The site on this AAA family ATPase from Bacillota posed a mixed chemical problem. Its helices and loops set aromatic and aliphatic side chains among lysines and carboxylates, so a binder had to cover greasy surface without stranding charged groups away from water.

Target sequence: MKGLIVFGEKGSGKDTVAKLINEYSEKSVSFFNIGDLVRDMSCIFLATDKWENKKREFYVDTAIKLKEIDKDFLSYYVLGKILDKFKKKSMKDIDNEQLIIVTGGRTYEDFEFWKKSGFKTLGVKCDEKVRIERLKSRDGYEQNSQDDLEKNTRKIIDLCDFTVDNSGSFKDLTKEVTDFVVENGL

Starting minibinder, 66 residues: MTLEELEKLFEEVIYNDDVSAEEIKEAVDLLFDFVKKQYKEKGMSDVRMEALRMARFLWKKYYIKK

This is the structural model for those sequences.
């Protein structure tokens, strides 16, 4: 396994899972995100109230604009970044000592693209009450209109090749992740 | 439009503080049209990242002005 795409609802701890995989894997781990092009296109030179209020709108509109080129444009950009990092023309040519972890997938198109690219899929499960509690403590989270996106992510998690559960303690998650690492030879 | 013509347009827009948000958006749209044409003809591996970088700067300038 050279490629892993991680799906998880906001606040599920999907980034913590990715970090734990890196901590316990014997492979050289590299991280990428589907939103990397939008982030690379973001110029965060001025932190003003006017700009901060428009930041979310900017990211959404930029993603929409880029997907008008091709529905998979954001994923193609990230695949290009991966291949450029390793100076290879195909995922097949990347050394087996490498583990590439992609995060930030939100749609069935992202799931299908990366699965066709030879990536295995990992879903991070988290009880909804626990997830919302974590969001409130981390970001001052307020319920917003993103619920439909999270419902799609939950359905995608049910389709993943593998799942880990982050509804319990950090120790419970560490056990889930280390078992996953050992079982898959990571 | 050619990449050279788009570079000239970019410089005219990015360095002019009096351009309207509409003029900036028009320049952004031309840059994305260039990227779209290259992508459809050559695929992502040959897309000129310079056009995306220019679009990034102008897209942000647009959001500041709109």
């Amino acid at each position: 396994m050279k490629g892993l795409i991680v799906f998880g609802e906001k606040g599920s701890g999907k980034d913590t899972v990715a970090k734990l995989i890196n901590e316990y894997s014997e492979k050289s781990v590299s991280f990428f995100n589907i939103g990397d092009l939008v982030r690379d296109m973001s110029c965060i030179f001025l932190a003003t109230d006017k700009w901060e209020n428009k930041k979310r709108e900017f990211y959404v509109d930029t993603a929409i604009k880029l997907k008008e080129i091709d529905k998979d444009f954001l994923s193609y950009y990230v695949l290009g970044k991966i291949l450029d990092k390793f100076k290879k023309k195909s995922m097949k040519d990347i050394d087996n000592e490498q583990l590439i972890i992609v995060t930030g997938g939100r749609t069935y198109e992202d799931f299908e693209f990366w699965k066709k690219s030879g990536f295995k899929t990992l879903g991070v499960k988290c009880d909804e009450k626990v997830r919302i509690e974590r969001l409130k403590s981390r970001d001052g989270y307020e319920q917003n209109s993103q619920d439909d996106l999270e419902k799609n992510t939950r359905k995608i998690i049910d389709l993943c090749d593998f799942t880990v559960d982050n509804s319990g303690s950090f120790k419970d998650l560490t056990k889930e992740v280390t078992d996953f690492v050992v079982e898959n030879g990571l | 439009m050619t990449l050279e013509e788009l570079e000239k347009l970019f410089e005219e827009v990015i360095y002019n503080d009096d351009v309207s948000a509409e003029e900036i958006k028009e320049a952004v749209d031309l840059l994305f049209d260039f990227v779209k044409k290259q992508y459809k003809e050559k695929g992502m591996s040959d897309v000129r990242m310079e056009a995306l970088r220019m679009a990034r700067f102008l897209w942000k300038k647009y959001y500041i002005k709109k």

All structures and binding outcomes described here were predicted by computation, and none was measured. Each variant carried one mutation in the binder and was compared with the template, the best design up to that point.

## Tyr63 to Phe

With Tyr63 to Phe, predicted binding weakened. The tyrosine had rested against target Glu57, Phe58 and Asp61 and hydrogen-bonded to Asp61. The variant could not be placed reliably, but since the ring was retained, the missing hydroxyl was the likely cause.

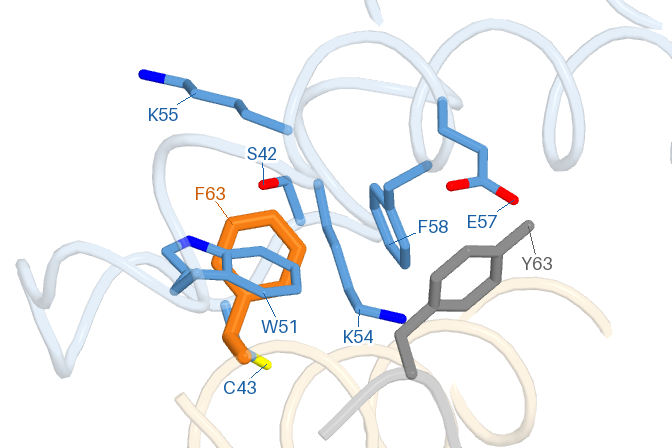
Tyr63 (gray) to Phe (orange), overlaid on the earlier pose, with target residues including Trp51, Glu57 and Phe58 in blue. The close-ups each come from a single predicted structure, whose polar contacts are dashed; the description keeps to bonds found in a majority of the models.

## Phe32 to Glu

The sequence containing Phe32 to Glu was predicted to bind more loosely. The ring had covered target Met41, Lys65 and Leu66, and no dependable pose emerged without it. A carboxylate probably suited this largely nonpolar patch poorly, despite the nearby lysine.

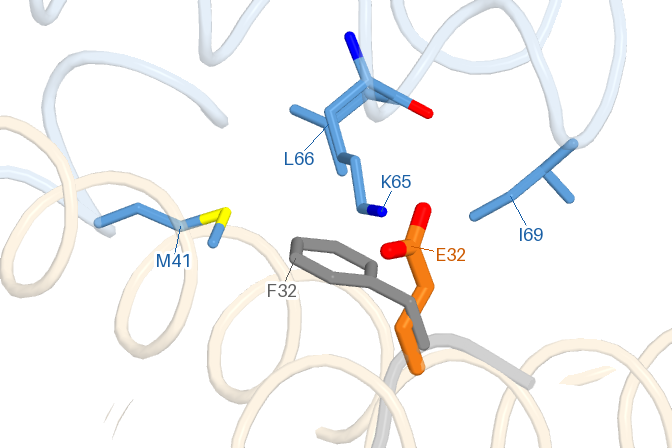
Phe32 to Glu, overlaid on the earlier pose, near target Met41, Lys65, Leu66 and Ile69.

## Val35 to Leu

According to the prediction, Val35 to Leu made the binder worse at holding the target. Valine had only grazed target Ile69 and Phe73. Leucine may have crowded that space, although the variant's placement was too uncertain to tell.

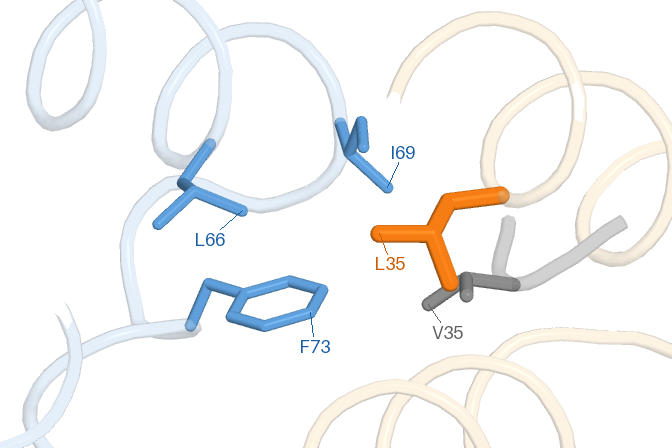
Val35 to Leu beside target Leu66, Ile69 and Phe73.

## Arg56 to Ile

Against the target, Arg56 to Ile made for a far better predicted binder. Arginine had touched target Met41 and Cys43 and hydrogen-bonded to the Asp40 backbone, while isoleucine kept only Met41. A compact hydrophobe plausibly cost less to bury here than a charge. This variant became the template.

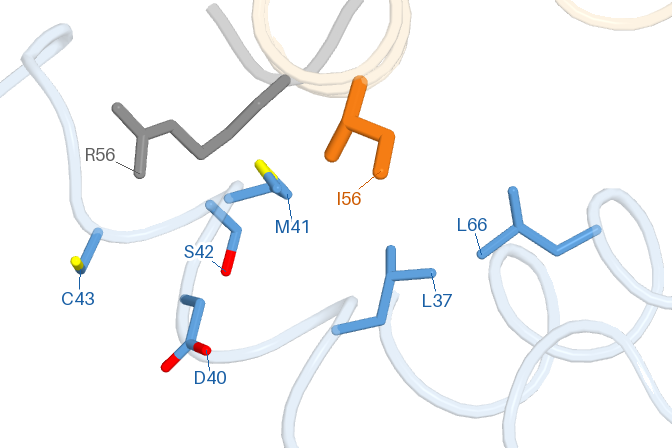
Arg56 to Ile among target Leu37, Asp40, Met41, Cys43 and Leu66.

## Phe57 to Ala

With Phe57 to Ala, modelled binding improved. Phenylalanine had leaned on target Ile44 and Phe45, whereas alanine reached only Ile44. The lost contact did not explain the gain, though less bulk may have let the binder settle against this loop. The mutation was carried forward.

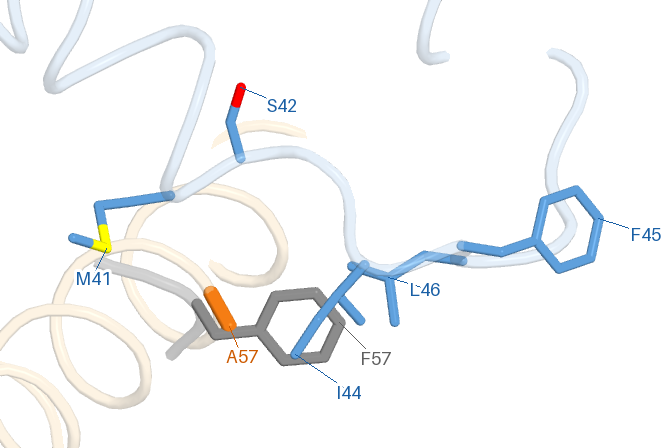
Phe57 to Ala next to target Ile44, Phe45 and Leu46.

## Lys60 to Val

The sequence containing Lys60 to Val bound about as tightly in the prediction. Lysine had hydrogen-bonded to the target backbone at Ser42 and Ile44 and lain against Leu46, Trp51 and Phe58. Valine lost those bonds but met target Phe45, Trp51 and Phe58, and binder Asp29 gained a salt bridge to target Lys65, perhaps compensating. The template kept lysine.

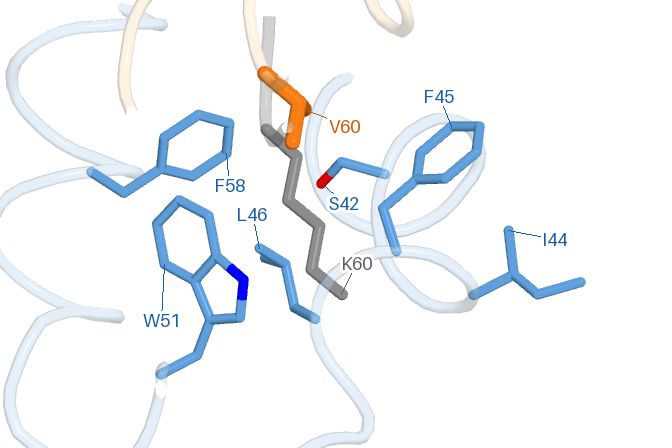
Lys60 to Val near target Ser42, Ile44, Phe45, Trp51 and Phe58.

## Ile56 to Phe

By the prediction, Ile56 to Phe left the binder worse at holding the target. The ring kept target Met41 and added Val38 and Thr62, but elsewhere binder Lys25 came near the like charge of target Lys65. Position 56 appeared to prefer a hydrophobe of moderate size.

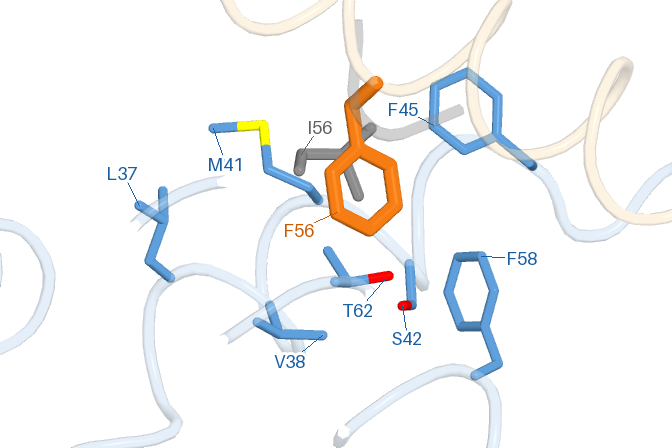
Ile56 to Phe among target Val38, Met41, Phe58 and Thr62.

## Lys36 to Leu

Lys36 to Leu made for a far worse computed binder. Lysine had lain against target Ile69, and the variant had no trustworthy pose. That contact alone did not account for so large a loss.

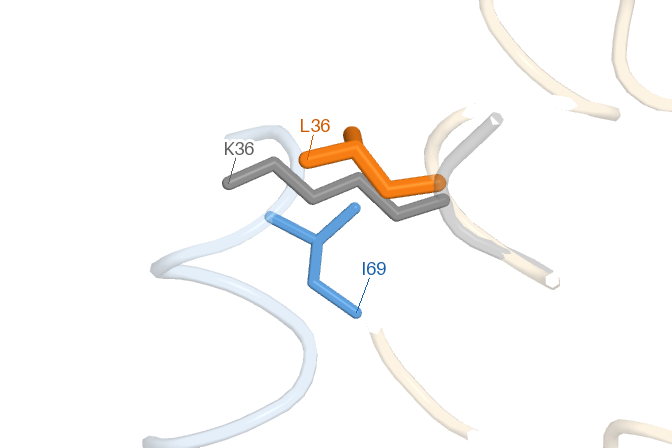
Lys36 to Leu beside target Ile69.

## Arg53 to Lys

With Arg53 to Lys, predicted binding held roughly steady. Both side chains touched target Met41, suggesting that either long, positively charged residue could serve. Arginine stayed in the template.

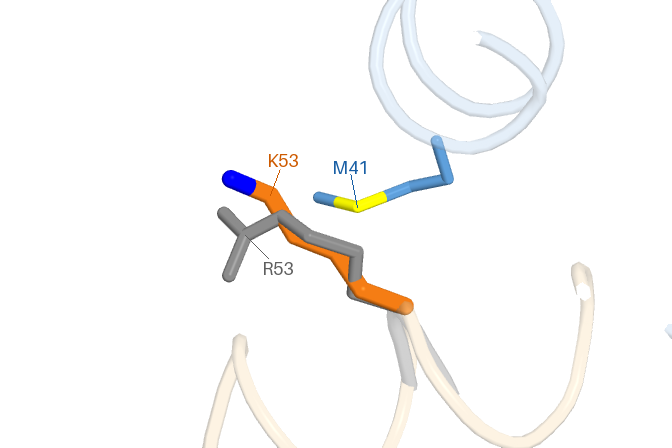
Arg53 to Lys beside target Met41.

## Tyr39 to Thr

The sequence containing Tyr39 to Thr was modelled as binding more loosely. Tyrosine had spanned target Ile69, Asp70 and Phe73, with a hydrogen bond to Asp70. Threonine, presumably too short, made no lasting contact, and gains elsewhere, including binder Arg48 against target Phe73, did not make up the difference.

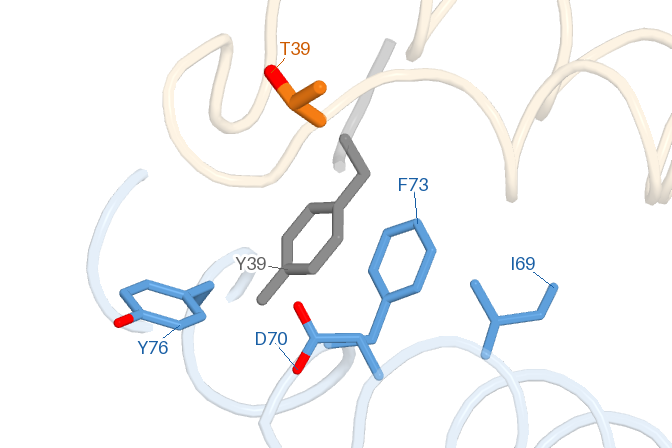
Tyr39 to Thr near target Ile69, Asp70, Phe73 and Tyr76.

## Phe32 to Glu on the later template

According to the prediction, Phe32 to Glu made this template far worse at holding the target. The ring's only clear partner here had been target Lys65, yet its replacement again left the pose unresolved. Nonpolar contact with the lysine's carbon chain seemed more useful than an opposite charge.

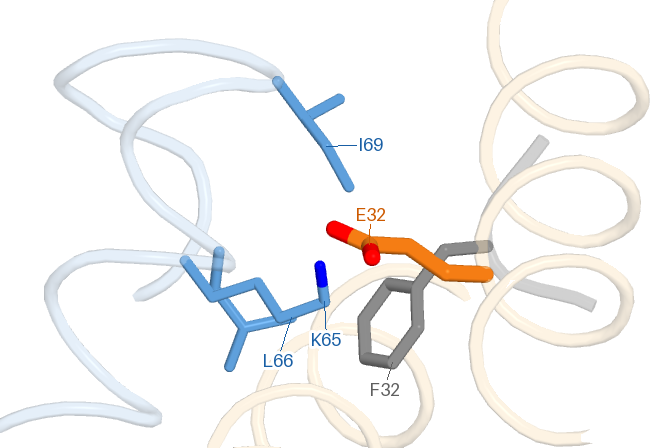
Phe32 to Glu, overlaid on the earlier pose, near target Lys65, Leu66 and Ile69.

## Glu11 to Asp

Glu11 to Asp made for an essentially unchanged binder in the model. The position lay on the binder's first helix, where neither acid kept contact with the target. The mutation was not retained.

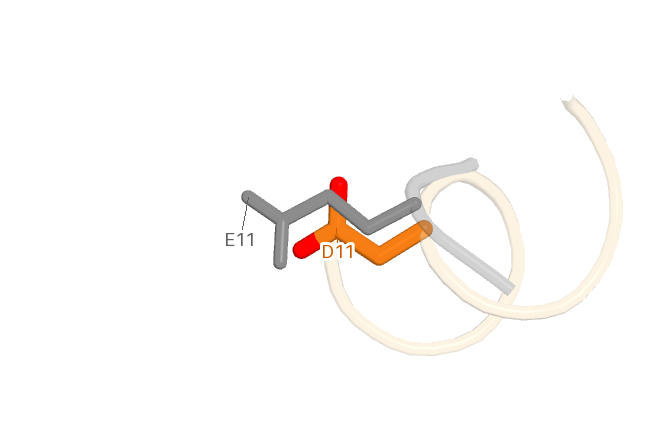
Glu11 to Asp, with no target residue close enough to draw.

## Tyr63 to Ile

With Tyr63 to Ile, predicted binding weakened sharply. In this template, the tyrosine had rested on target Phe58 and hydrogen-bonded to Glu57, Asp61 and, through its backbone, Lys54. Isoleucine held none of these, and the binder shifted on the target. Together with the phenylalanine variant, this suggested a need for a hydroxyl held at a ring's length.

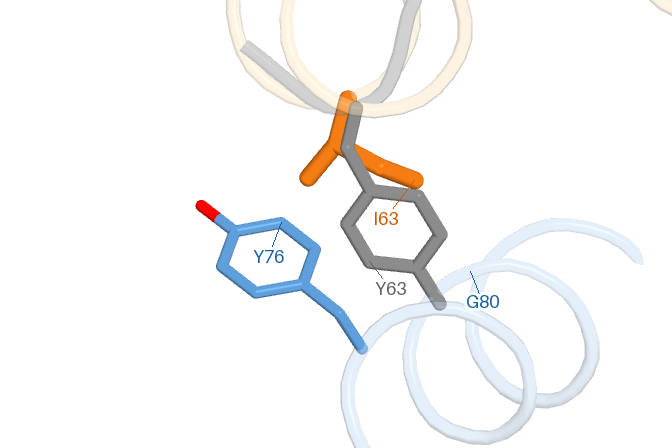
Tyr63 to Ile, with the old binder overlaid on the new pose, near target Tyr76 and Gly80.

## Lys36 to Trp

The sequence containing Lys36 to Trp was expected to bind more loosely. Tryptophan preserved the contact with target Ile69, while binder Lys25 approached target Lys65. Since both hydrophobic replacements lost ground, the charge or flexibility of Lys36 probably mattered.

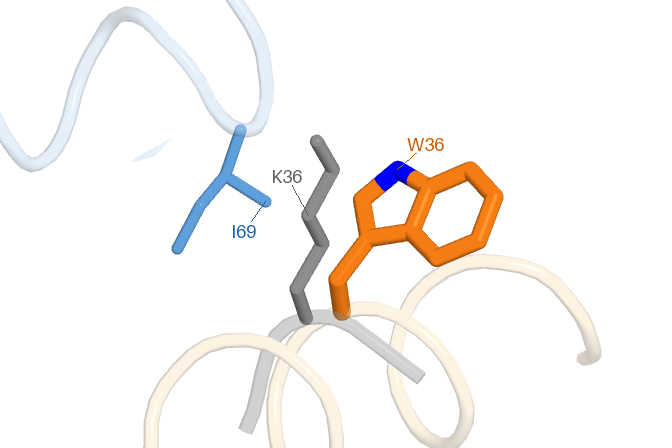
Lys36 to Trp beside target Ile69.

## Asp29 to Ala

In the prediction, Asp29 to Ala made the binder much worse at holding the target. Aspartate had only brushed target Lys65 in this template, although the pair formed a salt bridge in the starting design. The variant gave no reliable pose, so the negative charge may have mattered even without close contact.

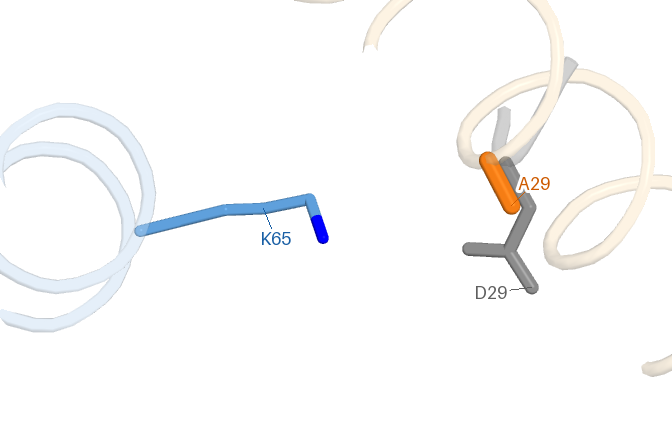
Asp29 to Ala, overlaid on the earlier pose, near target Lys65.

## Ile64 to Phe

Against the target, Ile64 to Phe made for a better predicted binder. At the end of the binder's third helix, isoleucine had touched target Thr48 and Trp51, with a backbone hydrogen bond to Lys54. Phenylalanine instead nestled against target Lys50, Trp51, Lys54 and Phe58, where rings and lysine carbon chains plausibly suited an aromatic face. This variant became the template.

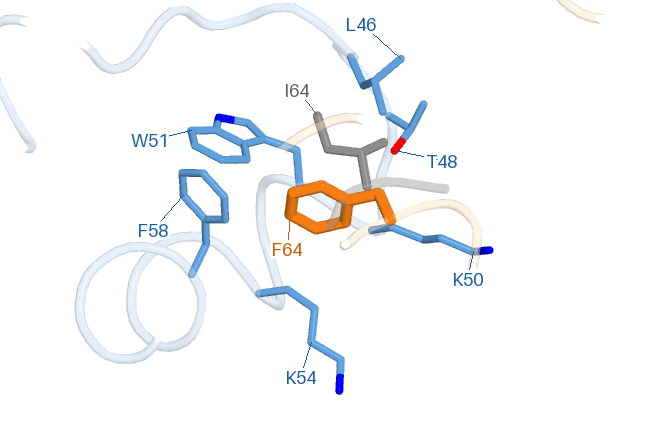
Ile64 to Phe among target Thr48, Lys50, Trp51, Lys54 and Phe58.

## Lys60 to Gly

With Lys60 to Gly, computed binding stayed about level. Lysine had hydrogen-bonded to the target's Cys43 backbone and covered Trp51 and Phe58, which glycine scarcely reached. As with valine, the lysine's contacts appeared dispensable. The template was unchanged.

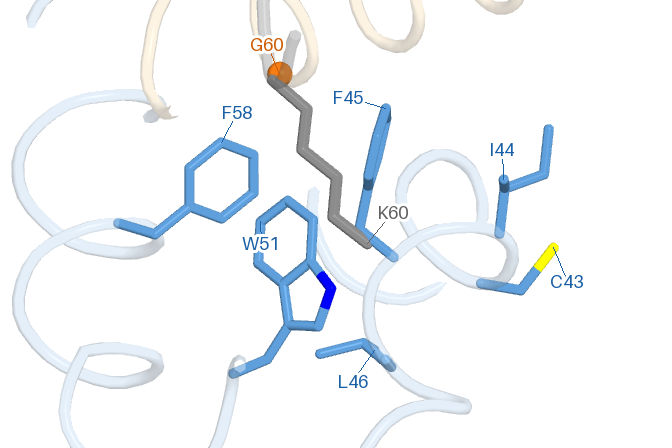
Lys60 to Gly near target Cys43, Phe45, Trp51 and Phe58.

## Tyr39 to Val

The sequence containing Tyr39 to Val bound more loosely in the model. Valine still touched target Ile69 and Phe73, and binder Val35 joined it against Phe73, but the contact and hydrogen bond with target Asp70 disappeared. Both short replacements thus pointed to the value of tyrosine's reach.

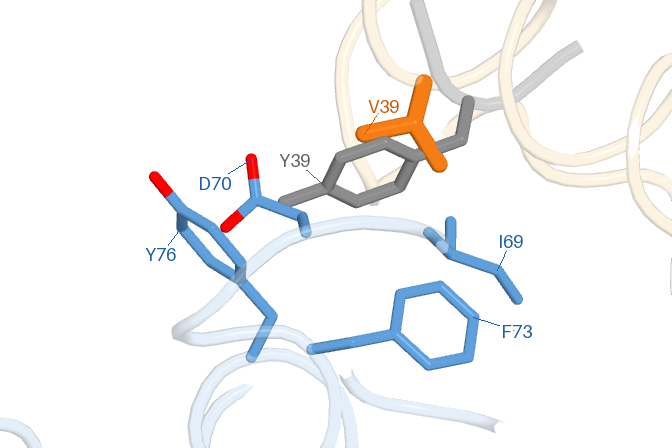
Tyr39 to Val near target Ile69, Asp70, Phe73 and Tyr76.

## The resulting design

The best design combined Arg56 to Ile, Phe57 to Ala and Ile64 to Phe. It was predicted to bind far better than the start, with a confidently modelled interface.

Final sequence: MTLEELEKLFEEVIYNDDVSAEEIKEAVDLLFDFVKKQYKEKGMSDVRMEALRMAIALWKKYYFKK

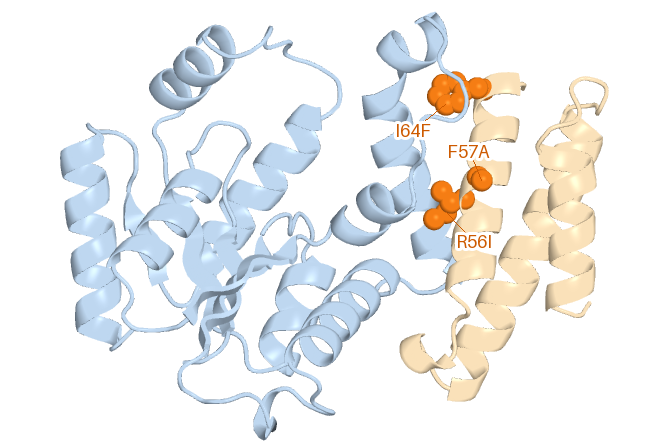
The final complex, with the target pale blue, the binder pale orange and the mutated Ile56, Ala57 and Phe64 side chains as orange spheres.

On the binder's second helix, the predictions favored an acid at 29 near target Lys65, phenylalanine at 32 against target Lys65, Leu66 and Ile69, lysine at 36 beside target Ile69, and tyrosine at 39 reaching target Asp70. On the third helix, they favored a medium aliphatic residue at 56 against target Met41, a small residue at 57, tyrosine at 63 bonded to target Asp61, and an aromatic ring at 64 beside target Trp51 and Phe58. Binder Met44, Leu52 and Trp59 also lined the interface but were never varied, while positions 11, 53 and 60 tolerated the mutations tried.

The predictions argued against glutamate at 32, arginine or a large ring at 56, leucine at 35, hydrophobic replacements at 36, and removal of Asp29 or either interface tyrosine. Overall, they favored nonpolar side chains sized to the surface, flanked by polar groups that met the target's charges.